A phenylalanine, a flat and greasy ring, sits on a helix in the binding site of our target, a DUF4111 domain-containing protein from Bacteroidota. Facing it is a 75-residue minibinder that makes contact through two helices. All structures and binding effects here are inferred by computation, and none has been observed.

The target sequence, possibly a single domain of the protein: MSPKDEFNELSFYTLAHPDTIYFIHQHIVDAFQAQTADKDTKPIGLVFSLVGLYLFMEKGYTGRAVQKAHMTLAQNKKTWPQLPLPVNRGSINVSDVLKSEPGQERDKMITDWCASVWHAYADWHTTIATLVKTELGV

The starting binder: LKSFSGKPPTDPEIYFFMQLGIIADAVASIDRRMAAAGRGDKPLSKEEKIFLDAAKKQAEELIQLYLDAIEKMNN

Folding the sequences together gives this model.
């Protein structure tokens, strides 16, 4: 099963099942897009994914709150920085998440996956935090 | 890619089109499960049918959310 096929399977799970973090589907989108970003990824795609991970990991945002934040960012700013990609993309991936048992174990593994990806982008934490404060006031 | 206005899409429009693509891929995965069950390859349990219906309903809501966001950027 390809990483994309695994992500689609996880998307089905997060769309169908209650989770302990309201609308956790947004968080798996951000984790997957940030972790799989390459040189052809549009700058806005990586930046929005990292903003989503920042808001989740550091501000405790729900997935719905992240979506609203993305929509506000999209209204305010037309251009986005191209951020260099780290060699280490995180210690947890979509395959690891799918190996966990559905329910609380998987919800925790999704959270750990998001943290793993966010920590791999440590070089850009200040850049993302500044952008969020400037554009969203938080 | 072109927006409904005939202009090249802006970066935010591209982002929300990408989000629609992610939802469409998830729906296609759901539809493949439905087709397999209809052929008798992988029968759906009562619980699985409930989760499938819930997933499609949430996907439809997300599609509308992203379409509304794109429309607002063009107005």

Mutations are always in the binder, and each variant is built on, and compared with, the best design so far.

Problem: Is the L44F variant predicted to be the better binder?

Solution: Yes, it is predicted better, and L44F is carried forward. Neither leucine nor phenylalanine at this loop position keeps in contact with the target. The binder's Ala54 newly meets target Ala16, so any benefit is probably indirect.

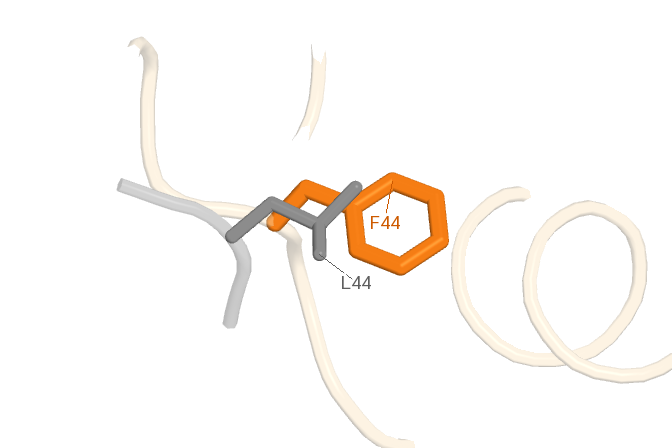
L44F, with no target residue near enough to draw; in close-ups the old side chain is gray, the new one orange and the target's residues blue. Only one of the repeated predictions is pictured each time, with dashes for its possible hydrogen bonds; the description keeps to bonds found in a majority of the models.

Problem: Is the combination D11Y, F16A, A26M and Q58F an upgrade?

Solution: No, it is predicted to be a large downgrade, with no reliable placement on the target. Before, the binder's Asp11 rests against target Ile44 and Trp80, its Phe16 against target Met71 and Ala74, and its Gln58 hydrogen-bonds to the target backbone at Leu15 and His17. Phenylalanine's ring cannot make those bonds, but we cannot single out a culprit.

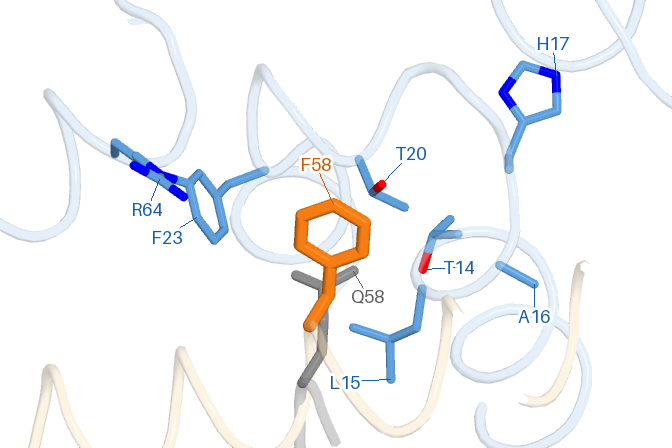
Q58F among target residues including Leu15, His17, Phe23 and Arg64.

Problem: How would D25I, Q58E, Y66F and K72R change the interaction?

Solution: They would be expected to weaken it greatly, and the complex cannot be modelled with confidence. Glutamate at 58 lacks glutamine's hydrogen-bond donor, and phenylalanine at 66 lacks the hydroxyl suited to bonding with target Gln67. Either loss may contribute.

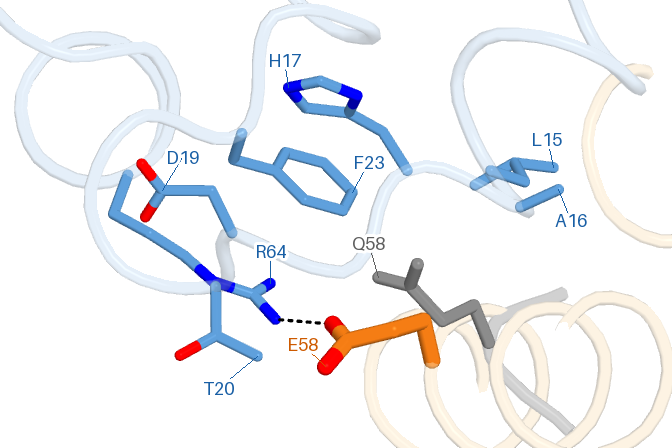
Q58E with target residues including Leu15, His17, Asp19 and Arg64.

Problem: Does E61D reduce binding?

Solution: No, predicted binding holds, and the mutation is not kept. Neither acid, on the second helix, engages the target in this design. A new hydrogen bond from the binder's Gln19 to target Gln33 brings no clear gain.

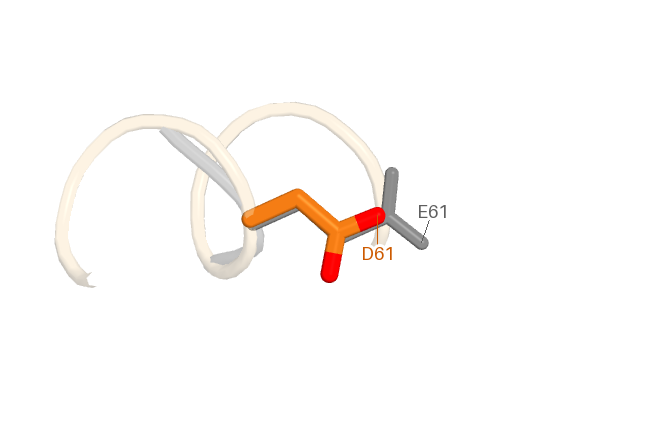
E61D, with no target residue close enough to show.

Problem: Is I30A predicted to make the better binder?

Solution: No, it is predicted comparable, so Ile30 stays. On the first helix, alanine settles against target Phe12, which isoleucine only grazes. The binder's Arg33 loses its own contact with that ring, among other small trades that may cancel out.

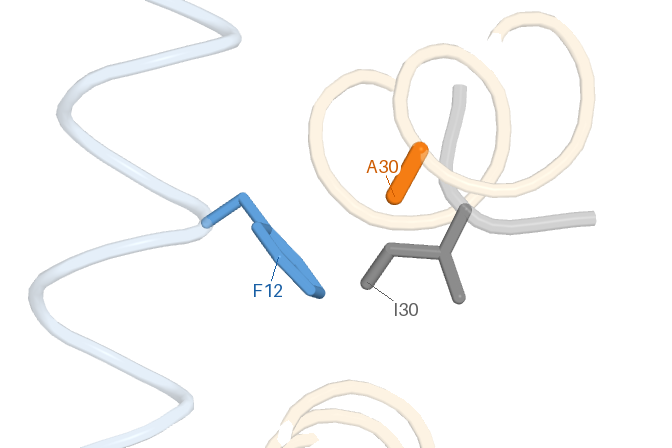
I30A beside target Phe12.

Problem: Are D11K, F16Y, R33G and L62N an upgrade?

Solution: No, they are a steep predicted downgrade, leaving no trustworthy binding position. The binder's Arg33 has a salt bridge to target Glu9, and its Leu62 lies against target Phe23. Glycine erases that charge and can loosen a helix, while asparagine is a poor partner for a ring. Position 11 also reverses charge, so the cause stays open.

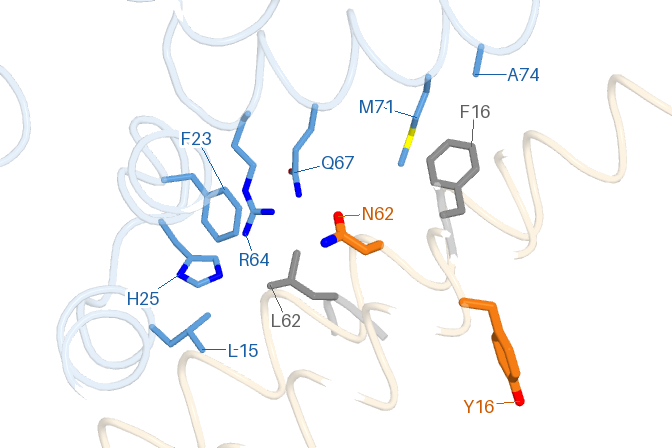
F16Y and L62N, laid onto the earlier design's pose, with target residues including Phe23, Met71 and Ala74.

Problem: How would D31Y change the interaction?

Solution: It is predicted to strengthen it greatly, and D31Y is carried forward. Yet neither residue at this first-helix position holds a target contact. The binder repositions: its Tyr15 moves from target Ile44 to Met71, which its Phe16 leaves, while its Ile14 takes up target Ile44 and its Asp11 reaches target Ala74. The new seating may be the benefit, though the contacts do not reveal how tyrosine causes it.

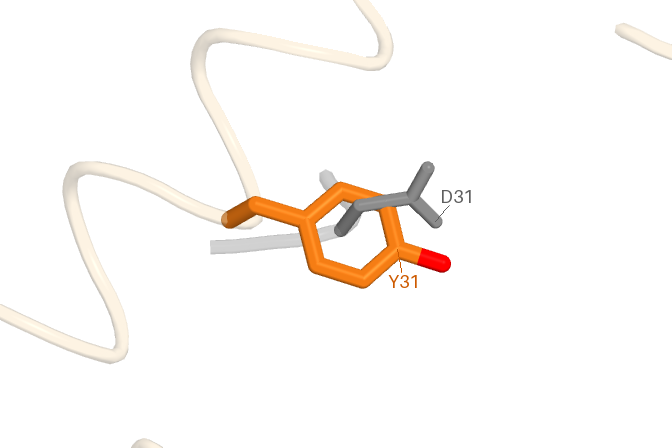
D31Y, with no target residue within drawing range.

Problem: Does Q19N reduce binding?

Solution: Yes, it reduces predicted binding, so Gln19 stays. From the first helix, glutamine hydrogen-bonds to target Gln26, whereas asparagine only brushes target Gln26 and Val29. The same amide, one carbon shorter, apparently cannot reach.

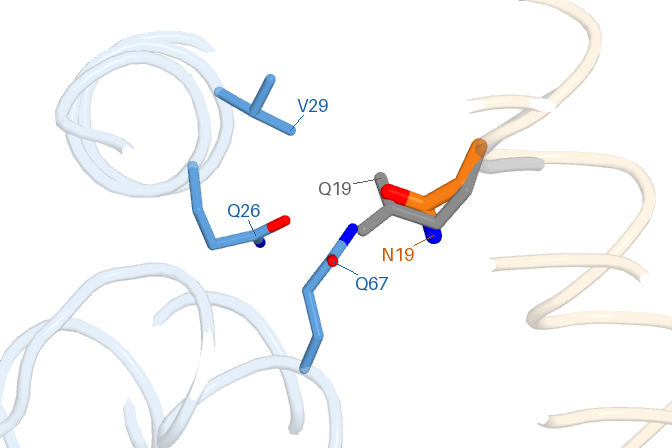
Q19N with target Gln26, Val29 and Gln67.

Problem: Is the K72Q variant predicted to bind better?

Solution: No, it is predicted comparable and is set aside. Late in the second helix, glutamine hydrogen-bonds to target Gln75, which lysine hardly reaches. A bond at the rim may gain little over bonding to water.

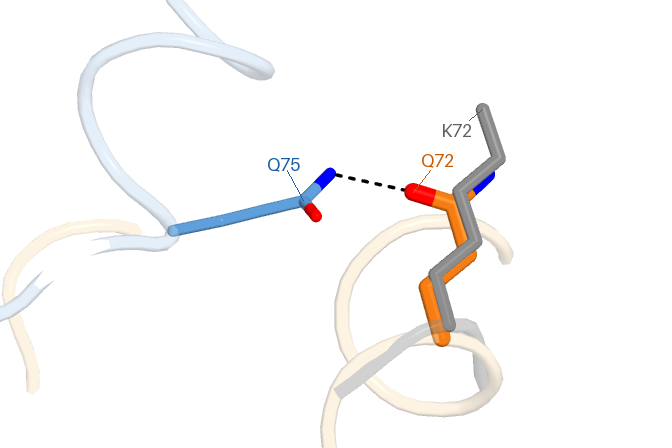
K72Q beside target Gln75.

Problem: Is L65N an upgrade?

Solution: No, it is a large predicted downgrade. Leucine on the second helix nestles against target Gln67, Lys68 and Met71, while asparagine only skims the last two. Methionine and the carbon stems of those polar residues probably want a nonpolar partner.

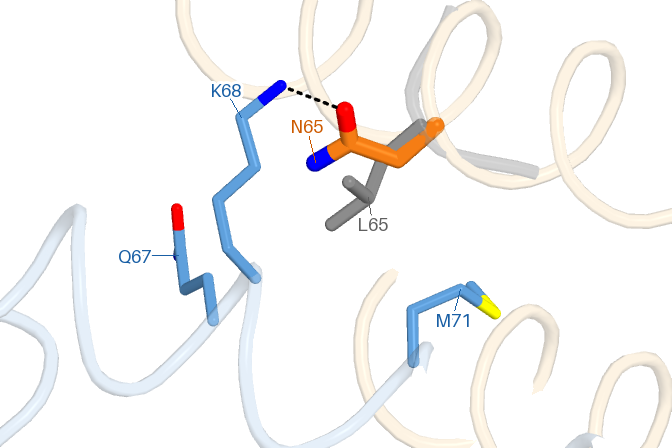
L65N with target Gln67, Lys68 and Met71.

Problem: How would A26S, I30L, E48R and L65K change the interaction?

Solution: They would be expected to weaken it sharply, and no dependable complex emerges. The binder's Ile30 and Glu48 both border target Phe12, and lysine replaces the well-seated Leu65 with a positive charge near target Lys68. Repulsion is plausible but is not isolated.

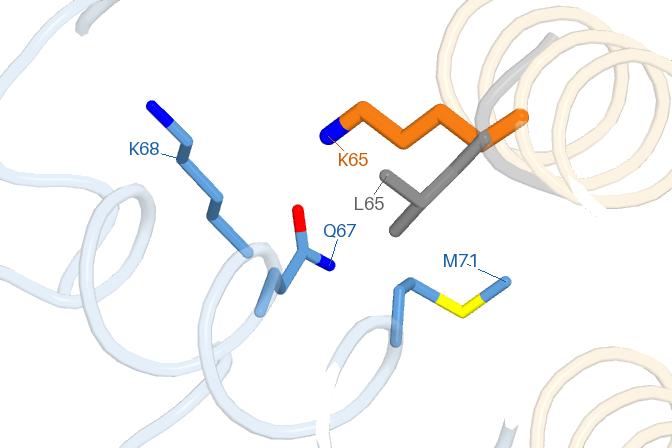
L65K with target Gln67, Lys68 and Met71.

Problem: Do I14T, S29N, R32K and R33F reduce binding?

Solution: Yes, predicted binding falls a long way. Phenylalanine at 33 gives up the salt bridge to target Glu9, although the binder's Lys32 forms one with target Asp5. Position 14 slips from target Ile44 to Lys42, and the binder's Tyr15 leaves target His70 and Met71 for Ile44 and Gly45. The seating gained with D31Y seems partly undone.

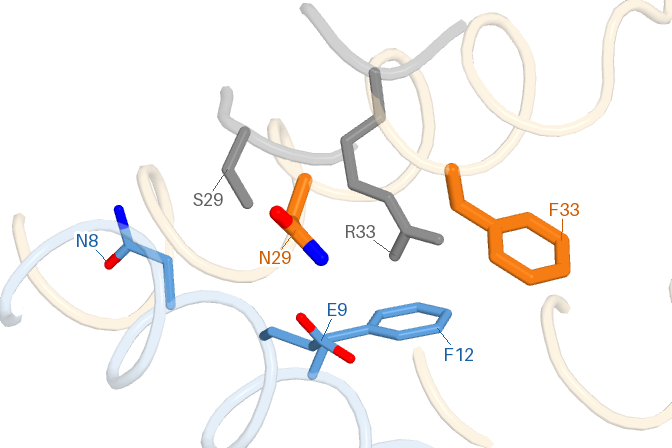
S29N and R33F with target Asn8, Glu9 and Phe12.

Problem: Is L65G predicted to give the better binder?

Solution: No, it is predicted worse. Glycine keeps only a faint contact with target Met71, and the binder's Gln19 loses its bond to target Gln26. As with asparagine, losing leucine's nonpolar bulk is the likely cost, though the contacts do not explain why glycine suffers less.

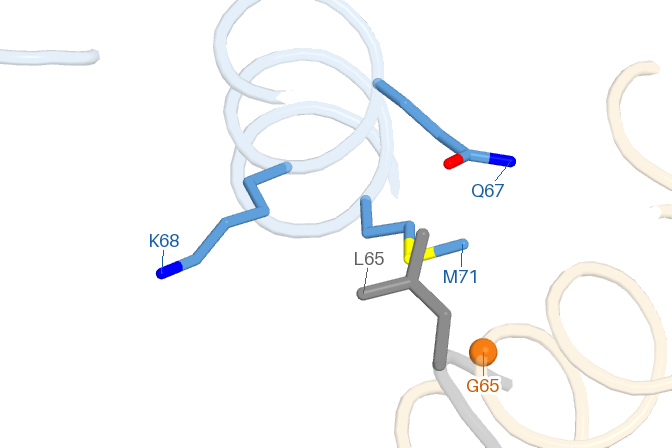
L65G with target Gln67, Lys68 and Met71.

Problem: Are D41S, I50A, Q58L and M73D an upgrade?

Solution: No, they are a major predicted downgrade. Along the second helix, alanine at 50 loses target Pro18, and aspartate at 73 nearly lets go of target Gln75. Leucine at 58 keeps target Phe23 but drops glutamine's hydrogen bond to target Arg64. These losses cannot be weighed separately.

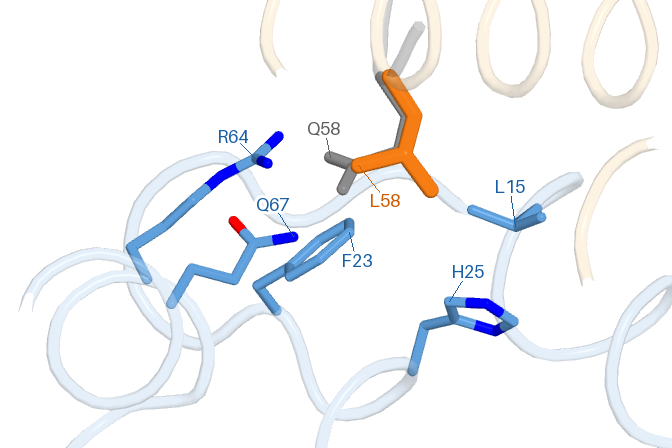
Q58L with target residues including Leu15, Phe23 and Arg64.

Problem: How would I14V, R33E, F51L and Q58M change the interaction?

Solution: They are predicted to weaken it severely. Glutamate at 33 puts a negative charge beside target Glu9, turning attraction into likely repulsion. Leucine at 51 loses the phenylalanine's contacts with target Phe12 and Leu15, and valine at 14 leaves target Ile44. The binder slides, again drawing its Tyr15 off target His70 and Met71.

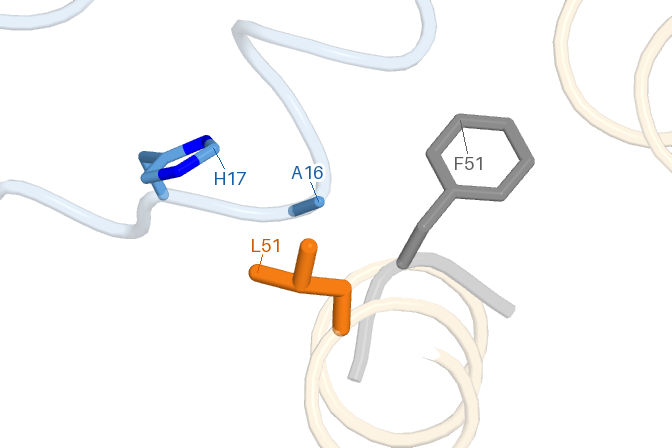
F51L with target Ala16 and His17, the old binder laid onto the new pose.

Problem: Do A26N, M34R, Q58L and E61D reduce binding?

Solution: No, they increase predicted binding, and all four are carried forward. Where alanine scarcely reaches, the binder's Asn26 hydrogen-bonds to target Ser11 and the backbone of target Asn8. Its Leu58 stays against target Phe23 without bonding to target Arg64, which now forms a salt bridge with the binder's Asp61. Position 34 makes no lasting contact. E61D alone was neutral earlier and Q58L belonged to a poorer variant, so context may matter, and credit goes to the set.

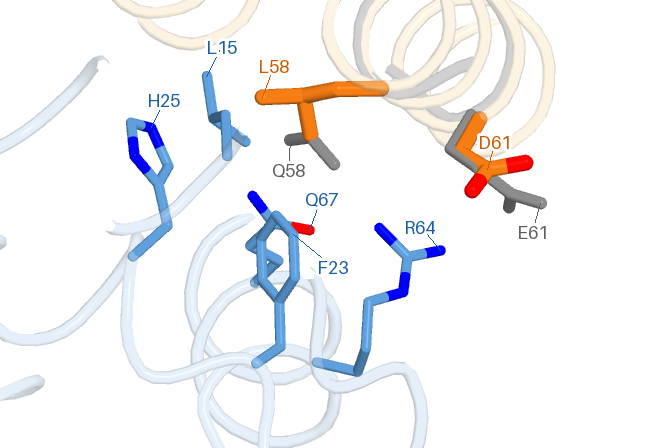
Q58L and E61D with target residues including Phe23 and Arg64.

Problem: Is the variant with N26F, E48D, I50E and A69S predicted to bind better?

Solution: No, it is predicted far worse. Phenylalanine at 26 trades hydrogen bonds for contact with target Ser11, Phe12 and Leu15. Aspartate at 48 loses target Phe12, glutamate at 50 loses target Ala16 and Pro18, and serine at 69 loses target Met71. The added ring apparently cannot offset the combined losses.

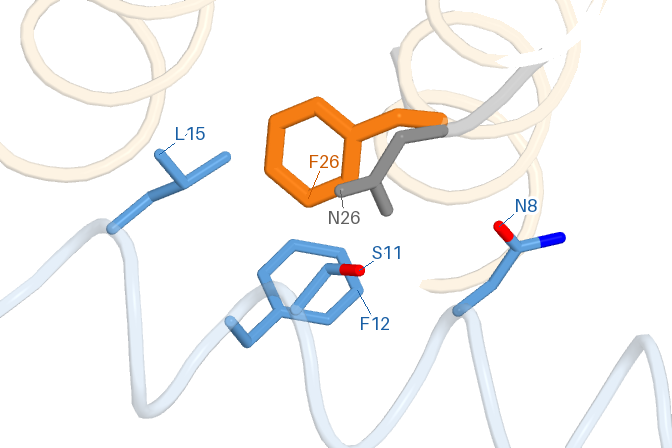
N26F with target Asn8, Ser11, Phe12 and Leu15.

Problem: Is Y66L an upgrade?

Solution: No, it is a predicted downgrade. Tyrosine on the second helix lies against target Met71, which leucine only just reaches. Aromatic rings pair well with methionine, so being nonpolar may not be enough here.

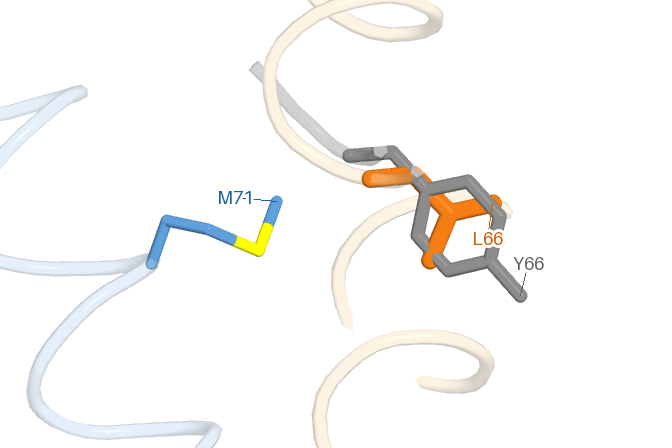
Y66L beside target Met71.

Problem: How would D25I change the interaction?

Solution: It would be expected to weaken it greatly. Aspartate on the first helix has a salt bridge to target Lys4 and a hydrogen bond to target Asn8, and isoleucine can make neither. The binder's Asn26 also loses its hydrogen bonds, and its Ile22 loses target Phe7, suggesting that Asp25 anchors this whole stretch.

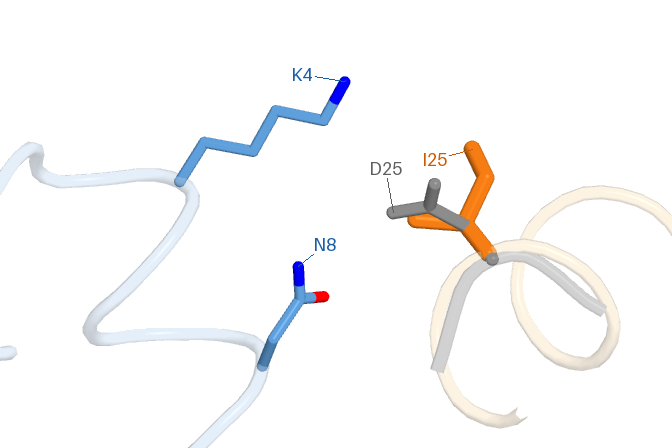
D25I with target Lys4 and Asn8.

The best design overall carries A26N, D31Y, M34R, L44F, Q58L and E61D. It is predicted to bind far better than the start, with a confidently modelled interface.

Its sequence: LKSFSGKPPTDPEIYFFMQLGIIADNVASIYRRRAAAGRGDKPFSKEEKIFLDAAKKLAEDLIQLYLDAIEKMNN

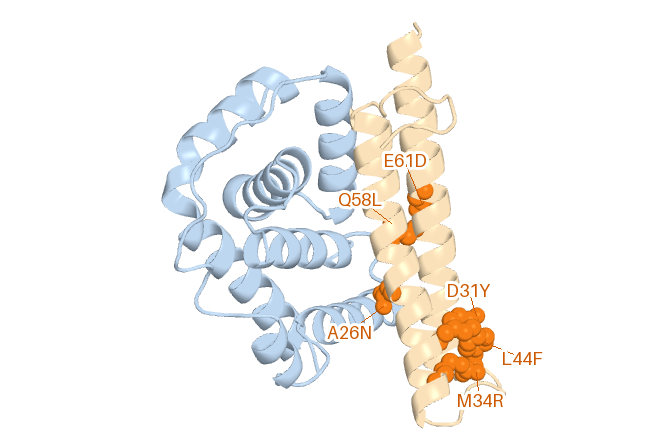
The whole final complex, with the target pale blue, the binder pale orange and side chains that differ from the start as orange spheres.

So what does this target want? Single mutations give the clearest evidence: the predictions favor the binder's Asp25 facing target Lys4 and Asn8, a full-length glutamine at 19 for target Gln26, and leucine at 65 and an aromatic ring at 66 around target Met71. They also favor Tyr31 and Phe44 in the binder, apparently for indirect reasons.

With less certainty, they favor arginine at 33 for target Glu9, asparagine at 26 for target Asn8 and Ser11, and aspartate at 61 for target Arg64, with leucine at 58 against target Phe23. Nonpolar side chains at 14, 50 and 51 cover target Ile44, Pro18 and Phe12 respectively, while the binder's Tyr15 sits against target His70 and Met71. Positions 30 and 72 tolerate the changes tried. The predictions argue against shortening 19, removing the acid at 25, putting polar or tiny residues at 65 and, more tentatively, placing a negative charge opposite target Glu9.